The target is a bacterial VOC domain-containing protein, and the sequence used here may be just one domain of it. The site is a patch of strands and loops that mixes hydrophobic and polar residues, and the binder is an antibody Fv.

Target sequence: MIESIGQVMLYVNDVSQAVTFWQEQVGFKRVVALPQQNGAYLISPKLDSEVSFVLHDKQKVAQLDPTAVLATPAILFSTKDLAKTWQKLKDNGVKVSPITQMGPLKVFNFCDLEENYFAVQEIQ

Starting heavy and light chains: VH: QVQLVQSGAEVKKPGASVKVSCKASGYNFTLYFINWVRQAPGQGLEWMGDISPSGGYTQYDKKFQGRVTMTRDTSISTAYMELSRLRSDDTAVYYCARVYGEANIHESLDVWGQGTTVTVSS VL: DIQMTQSPSFLSASVGDRVTITCRASQGILAFLAWYQQKPEKAPKRLIYAASKLQSGVPSRFSGSGSGTEFTLTISSLQPEDFATYYCQQTYDFPWTFGQGTKLEIK

This is the structural model for those sequences.
Amino acid sequence: MIESIGQVMLYVNDVSQAVTFWQEQVGFKRVVALPQQNGAYLISPKLDSEVSFVLHDKQKVAQLDPTAVLATPAILFSTKDLAKTWQKLKDNGVKVSPITQMGPLKVFNFCDLEENYFAVQEIQ
Amino acid sequence: QVQLVQSGAEVKKPGASVKVSCKASGYNFTLYFINWVRQAPGQGLEWMGDISPSGGYTQYDKKFQGRVTMTRDTSISTAYMELSRLRSDDTAVYYCARVYGEANIHESLDVWGQGTTVTVSS
Amino acid sequence: DIQMTQSPSFLSASVGDRVTITCRASQGILAFLAWYQQKPEKAPKRLIYAASKLQSGVPSRFSGSGSGTEFTLTISSLQPEDFATYYCQQTYDFPWTFGQGTKLEIK
């Protein structure tokens, strides 16, 4: 049976710039070049994260399949300290929304340099 | 067909309370917040608050805090808004509208009820 | 609270005209902005969400743009059914707030 989600593909216009954003501004610790995948990069929050993103070049993927759906999926990250995470992202120049209450969840949104949006929730 | 159907018009005296119902159909009620928005005659739209259908968590605009109570009954897919200690400037059309419950930039009022006219007069 | 100010409050135009309505937020709201159309005696109807995304079933003559503090709704070729009041709304922070409305009337 399926054991876990392994990877989520993110399509961006500038992979190099996106890697810098996630590594330097968001603080992702794992960054691995995948030269066999047209210059893609595997990234994750921690070295031992179960799920990774793979950053793909939008233009290269569209050339291979002009009908590909390249939009960013809805992604909800988790953190144990939402206020600290929010402040760190803001201090690093990331565009962030306020922390708001959504039913039982405390959340905020942020976007990357290409205006793709993500959300972060607080967990124990 | 996604639909929000509200209770009928109400005429009330100052100092009374009103409870408006909003019955949802054609979608999973537990996935959407219900928001309440009012519109005084000839005026713009004013957000009053929302309720999560799961857990019943509420938040209210400070203008209405202490006078408004939002509830829901998930077994009949119905949300309620009760406004107490009515005064003449509470005369308005009261709308319910839904918002998808995921944290996402697409969150806004995608389906509206038909409105409930509440008239407060002596 | 975030104040939303629409301009103009009132607009007179003819069928076939290109119409632009603007909405200004009192602080940056990223792209957390929706546009609604309301006809007399009717509930509002969502036209645009996330500043620029067209609601399914809304004609393509409607478009939205902007981010941060300034936003526009454009109707590229005005039709008779487009005479209505238009509202912007921020969904950036609670309480959610609307612009005061723009009434679009036939010239």

Numbering runs sequentially along each chain rather than following an antibody scheme. All structures and binding effects here are computed, not measured.

Round 1 tries light-chain F94S, in CDR-L3. In this binder, the substitution is predicted to reduce binding. The phenylalanine rests against target T100, whereas serine makes no lasting contact. Light-chain A31 picks up target Y117, but that apparently cannot make up for the missing ring. F94 stays.

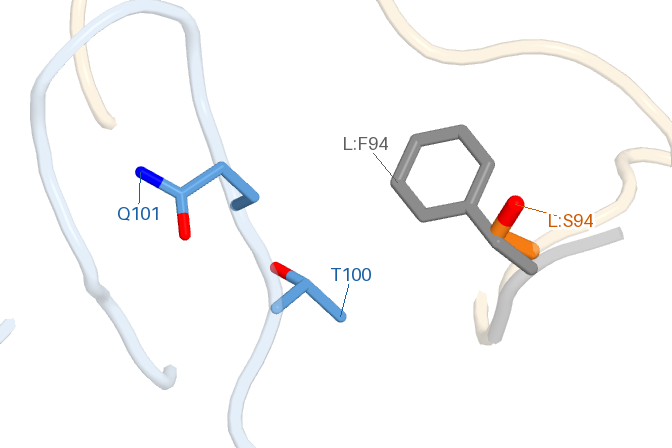
Light-chain F94S near target T100 and Q101, with the old side chain in gray, the new one in orange and target residues in blue. The close-ups each come from a single predicted structure, whose polar contacts are dashed; the text counts only contacts that most of the models share.

Round 2 makes light-chain Y92F, in the same loop. Versus the best design so far, it is predicted to bind about equally well. Either ring lies against target S97 and P98, suggesting that the hydroxyl adds little at this stage. The tyrosine is retained.

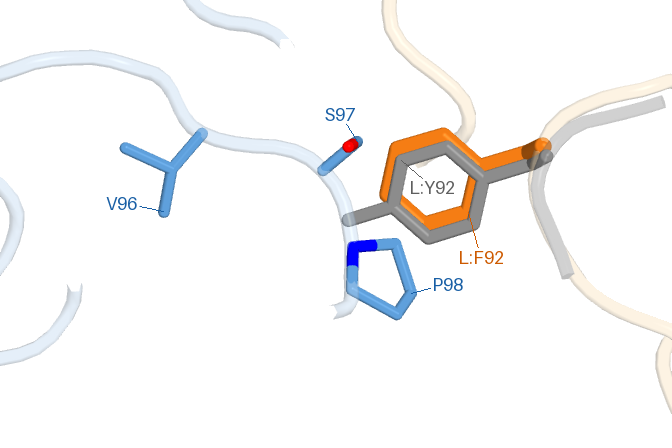
Light-chain Y92F beside target V96, S97 and P98.

Round 3 moves to CDR-L1 with light-chain L30Y, and the prediction is strongly affinity-reducing. Leucine sits against target K95 and Y117. The tyrosine variant cannot be placed reliably on the target, so there are no new contacts to explain the drop. L30 stays.

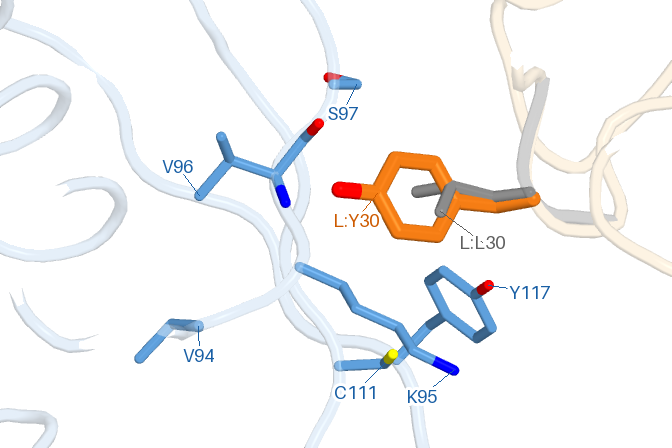
Light-chain L30Y, overlaid on the earlier design's pose, with target residues including K95, S97 and Y117.

In round 4, light-chain F32T, also in CDR-L1, is expected to lower affinity sharply. The phenylalanine spans target S97, N109 and Y117, a reach that a small threonine probably cannot match. That remains an inference, because the variant's binding geometry is uncertain. F32 is kept.

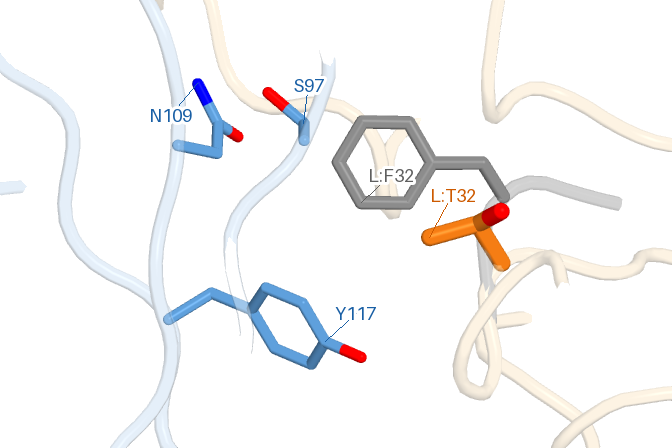
Light-chain F32T with target S97, N109 and Y117.

Round 5 applies light-chain L30K, which yields a much looser binder in the prediction. A flexible, positive side chain replaces the leucine that touches target K95 and Y117. Repulsion from K95 could contribute, but no dependable model of the complex emerges to support that idea. The substitution is dropped.

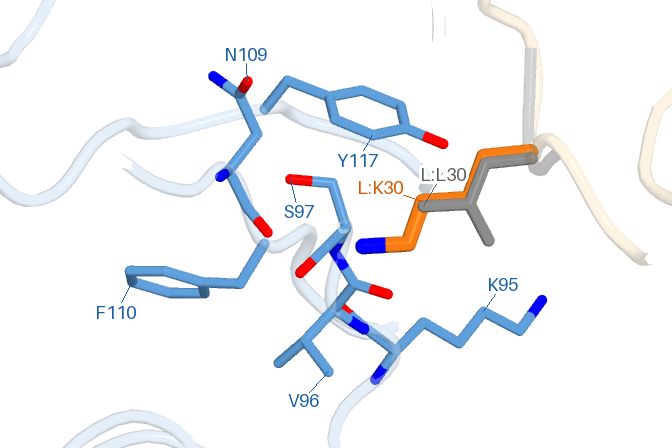
Light-chain L30K, overlaid on the earlier design's pose, with target residues including K95, N109 and Y117.

Round 6 turns to CDR-H3 with heavy-chain G101K, which in this binder is predicted to reduce binding. Glycine only grazes target M102, and lysine finds no stable partner. Heavy-chain F33 also loses target G103, and heavy-chain A103 loses target V107, hinting that the long side chain disturbs the surrounding fit. G101 stays.

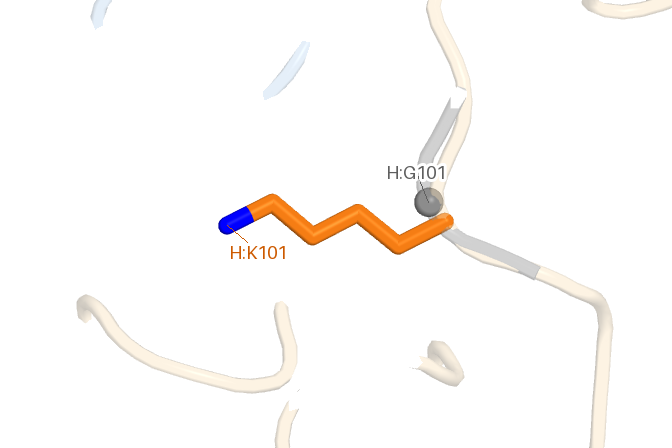
Heavy-chain G101K, with no target residue near enough to be drawn.

Round 7 tests light-chain L30I. Compared with the best design so far, it is predicted to bind far worse. Leucine's contacts with target K95 and Y117 give way to an uncertain placement, leaving the cause unresolved. Since isoleucine is just as large and similarly hydrophobic but branches closer to the backbone, shape seems to matter here. Leucine is retained.

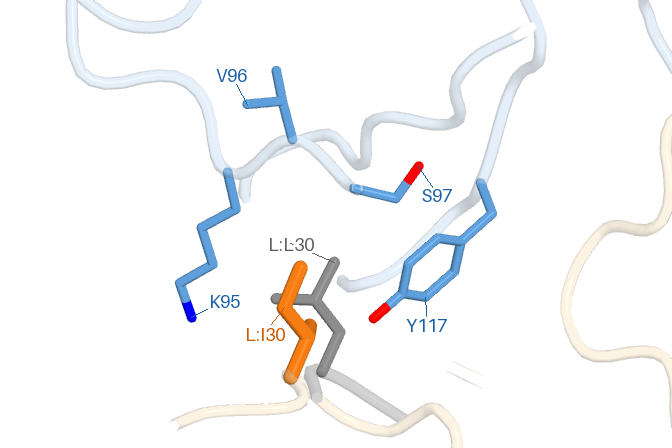
Light-chain L30I beside target K95, V96, S97 and Y117.

Round 8 brings heavy-chain G101S, and the computed verdict is roughly affinity-neutral. Serine brushes target M102 just as glycine does, and light-chain A31 gains a contact with target Y117 without evident benefit. The position appears to tolerate a small side chain better than lysine. The design keeps its glycine.

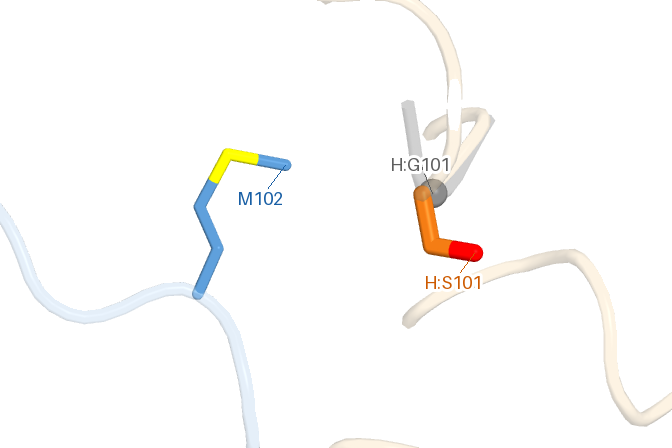
Heavy-chain G101S next to target M102.

In round 9, heavy-chain S52A, in CDR-H2, is expected to leave affinity essentially intact. Both small residues only skim target G103, so the hydroxyl probably does little for the interface. Light-chain A31 again meets target Y117. The substitution is not carried forward.

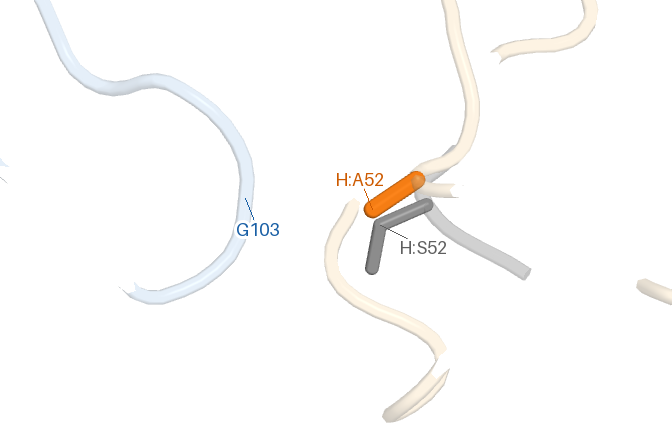
Heavy-chain S52A next to target G103.

Round 10 applies heavy-chain N104F to CDR-H3 and yields a binder predicted to be tighter. Asparagine makes only glancing contact with target A74 and N109. Phenylalanine settles against target L76, M102 and L105, while its backbone hydrogen-bonds to target N109. Light-chain F94 also reaches target M102.

The likely explanation is that a broad nonpolar ring covers leucine and methionine side chains that the small amide left unused, shielding them from water. This variant becomes the best design so far.

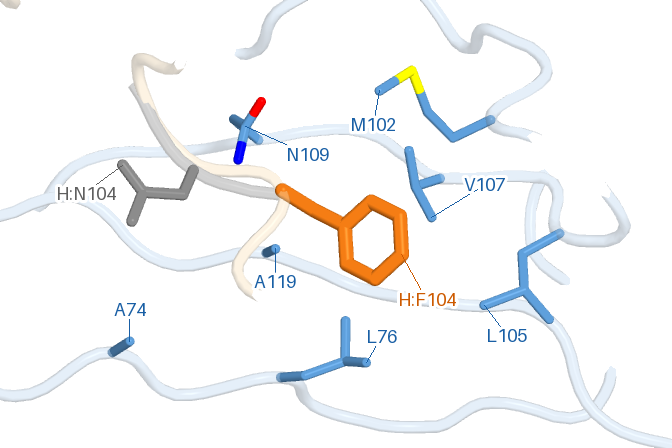
Heavy-chain N104F among target residues including L76, M102, L105, V107 and N109.

Round 11 adds light-chain L30F to that design. In this binder, it is predicted to reduce binding. The ring keeps leucine's partners, target K95 and Y117, and extends to target V96, S97, N109 and F110. Those contacts do not explain the loss, a useful reminder that touching more of the target need not mean fitting it better. L30 remains.

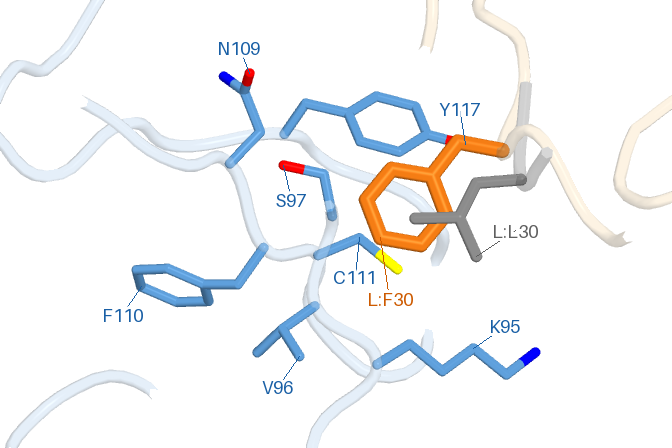
Light-chain L30F among target residues including K95, V96, N109, F110 and Y117.

Round 12 tries heavy-chain H106L, in CDR-H3. Versus the best design so far, it is predicted to bind better. Histidine leans on target Y117; leucine preserves that contact and adds a hydrogen bond from its backbone to target N109. Next door, heavy-chain I105 gains target A74, although light-chain F32 lets go of target Y117.

Leucine's side chain cannot form hydrogen bonds, so it may help by letting the loop sit with its backbone better aligned to the target. H106L is carried forward alongside N104F.

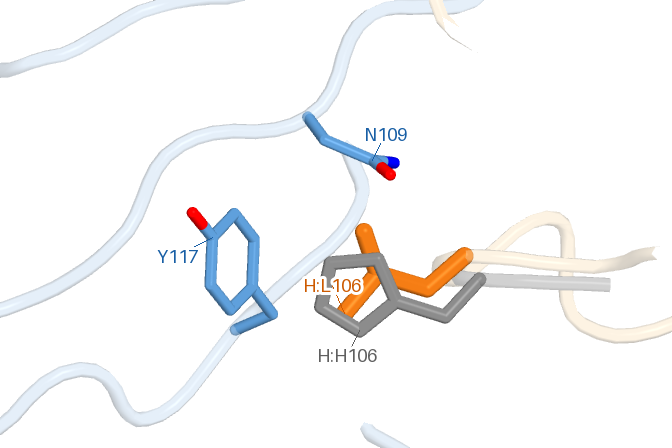
Heavy-chain H106L with target N109 and Y117.

Round 13 revisits CDR-H2 with heavy-chain S52N, and the prediction is affinity-enhancing. Where serine hardly reaches target G103, asparagine presses against target M102. The neighborhood rearranges too: heavy-chain Y57 and Q59 gain M102, and heavy-chain F33 trades target G103 for target L105. Meanwhile, heavy-chain F104 and light-chain F94 give up M102.

Alanine made no real difference here in an earlier design, so asparagine's longer reach may be what counts, helping to gather CDR-H2 around the methionine. S52N joins the best design so far.

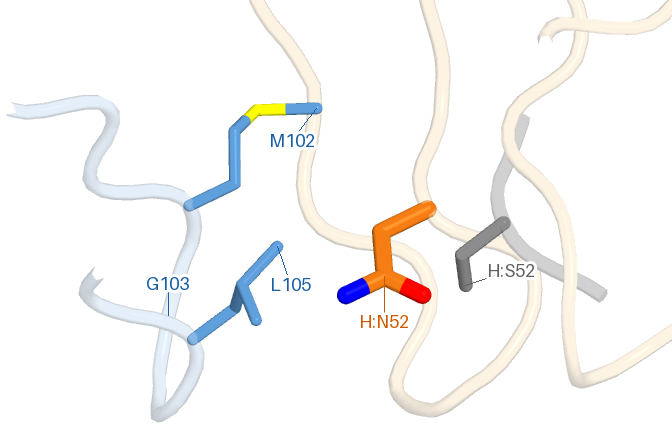
Heavy-chain S52N beside target M102, G103 and L105.

In round 14, light-chain Y92R is expected to lower affinity greatly. In the current design, the tyrosine lies against target S97 and P98 and also hydrogen-bonds to the backbone of target V96. Arginine holds on to P98 alone. Given that phenylalanine was tolerated earlier, losing the ring is a plausible cause, though the lost hydrogen bond and added charge may also matter. Y92 stays.

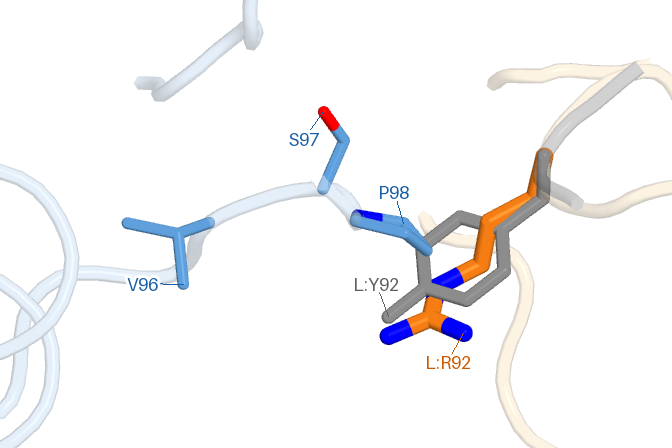
Light-chain Y92R beside target V96, S97 and P98.

Round 15 applies heavy-chain E102V, in CDR-H3, and yields a binder computed to be about equivalent to the best design so far. Glutamate and valine both touch target A74, while neighboring heavy-chain A103 loses its contact with that residue. The negative charge seems dispensable, but removing it offers no clear gain, and E102 is kept.

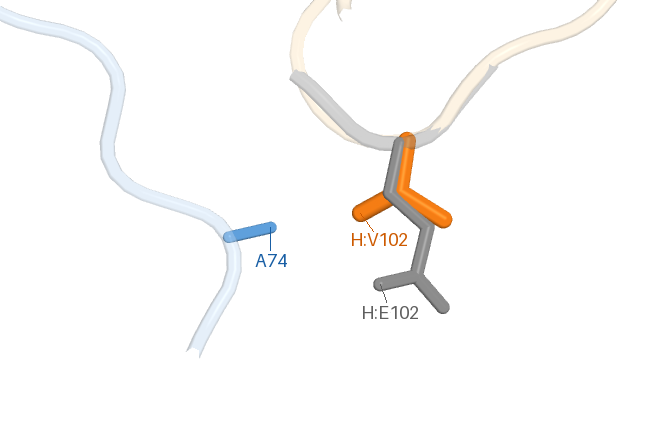
Heavy-chain E102V next to target A74.

The best design overall carries heavy-chain S52N/N104F/H106L with an unchanged light chain. It is predicted to bind far better than the starting design, and its interface is modelled with confidence.

Final heavy and light chains: VH: QVQLVQSGAEVKKPGASVKVSCKASGYNFTLYFINWVRQAPGQGLEWMGDINPSGGYTQYDKKFQGRVTMTRDTSISTAYMELSRLRSDDTAVYYCARVYGEAFILESLDVWGQGTTVTVSS VL: DIQMTQSPSFLSASVGDRVTITCRASQGILAFLAWYQQKPEKAPKRLIYAASKLQSGVPSRFSGSGSGTEFTLTISSLQPEDFATYYCQQTYDFPWTFGQGTKLEIK

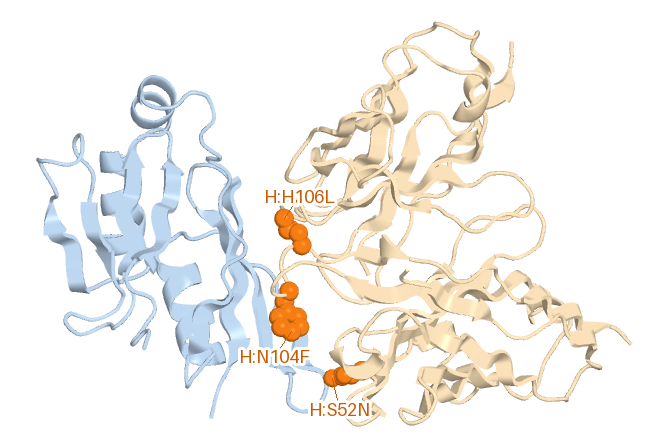
The whole final complex, with the target in pale blue, the binder in pale orange and the heavy-chain S52N/N104F/H106L side chains as orange spheres.

So what does this target want from a binder? The predictions favor a hydrophobic stretch of CDR-H3 laid across its strands. Heavy-chain F104 supplies a ring for target L76, L105 and V107, heavy-chain I105 covers target A74 and Y117 through A119, and heavy-chain L106 rests on target Y117. The backbones of F104 and L106 both hydrogen-bond to target N109. At heavy-chain position 52, asparagine is favored, joining heavy-chain F33, Y57 and Q59 around target M102.

On the light chain, the predictions favor aromatic rings at position 32 against target S97 and N109, at position 92 against target S97 and P98, and at position 94 against target T100. Light-chain position 30 is particular about leucine, which outperforms isoleucine, lysine, phenylalanine and tyrosine. Beyond replacing that leucine, the changes to avoid are small polar residues at light-chain 32 or 94, arginine at light-chain 92, and lysine at heavy-chain 101, where the predictions prefer something as small as glycine or serine.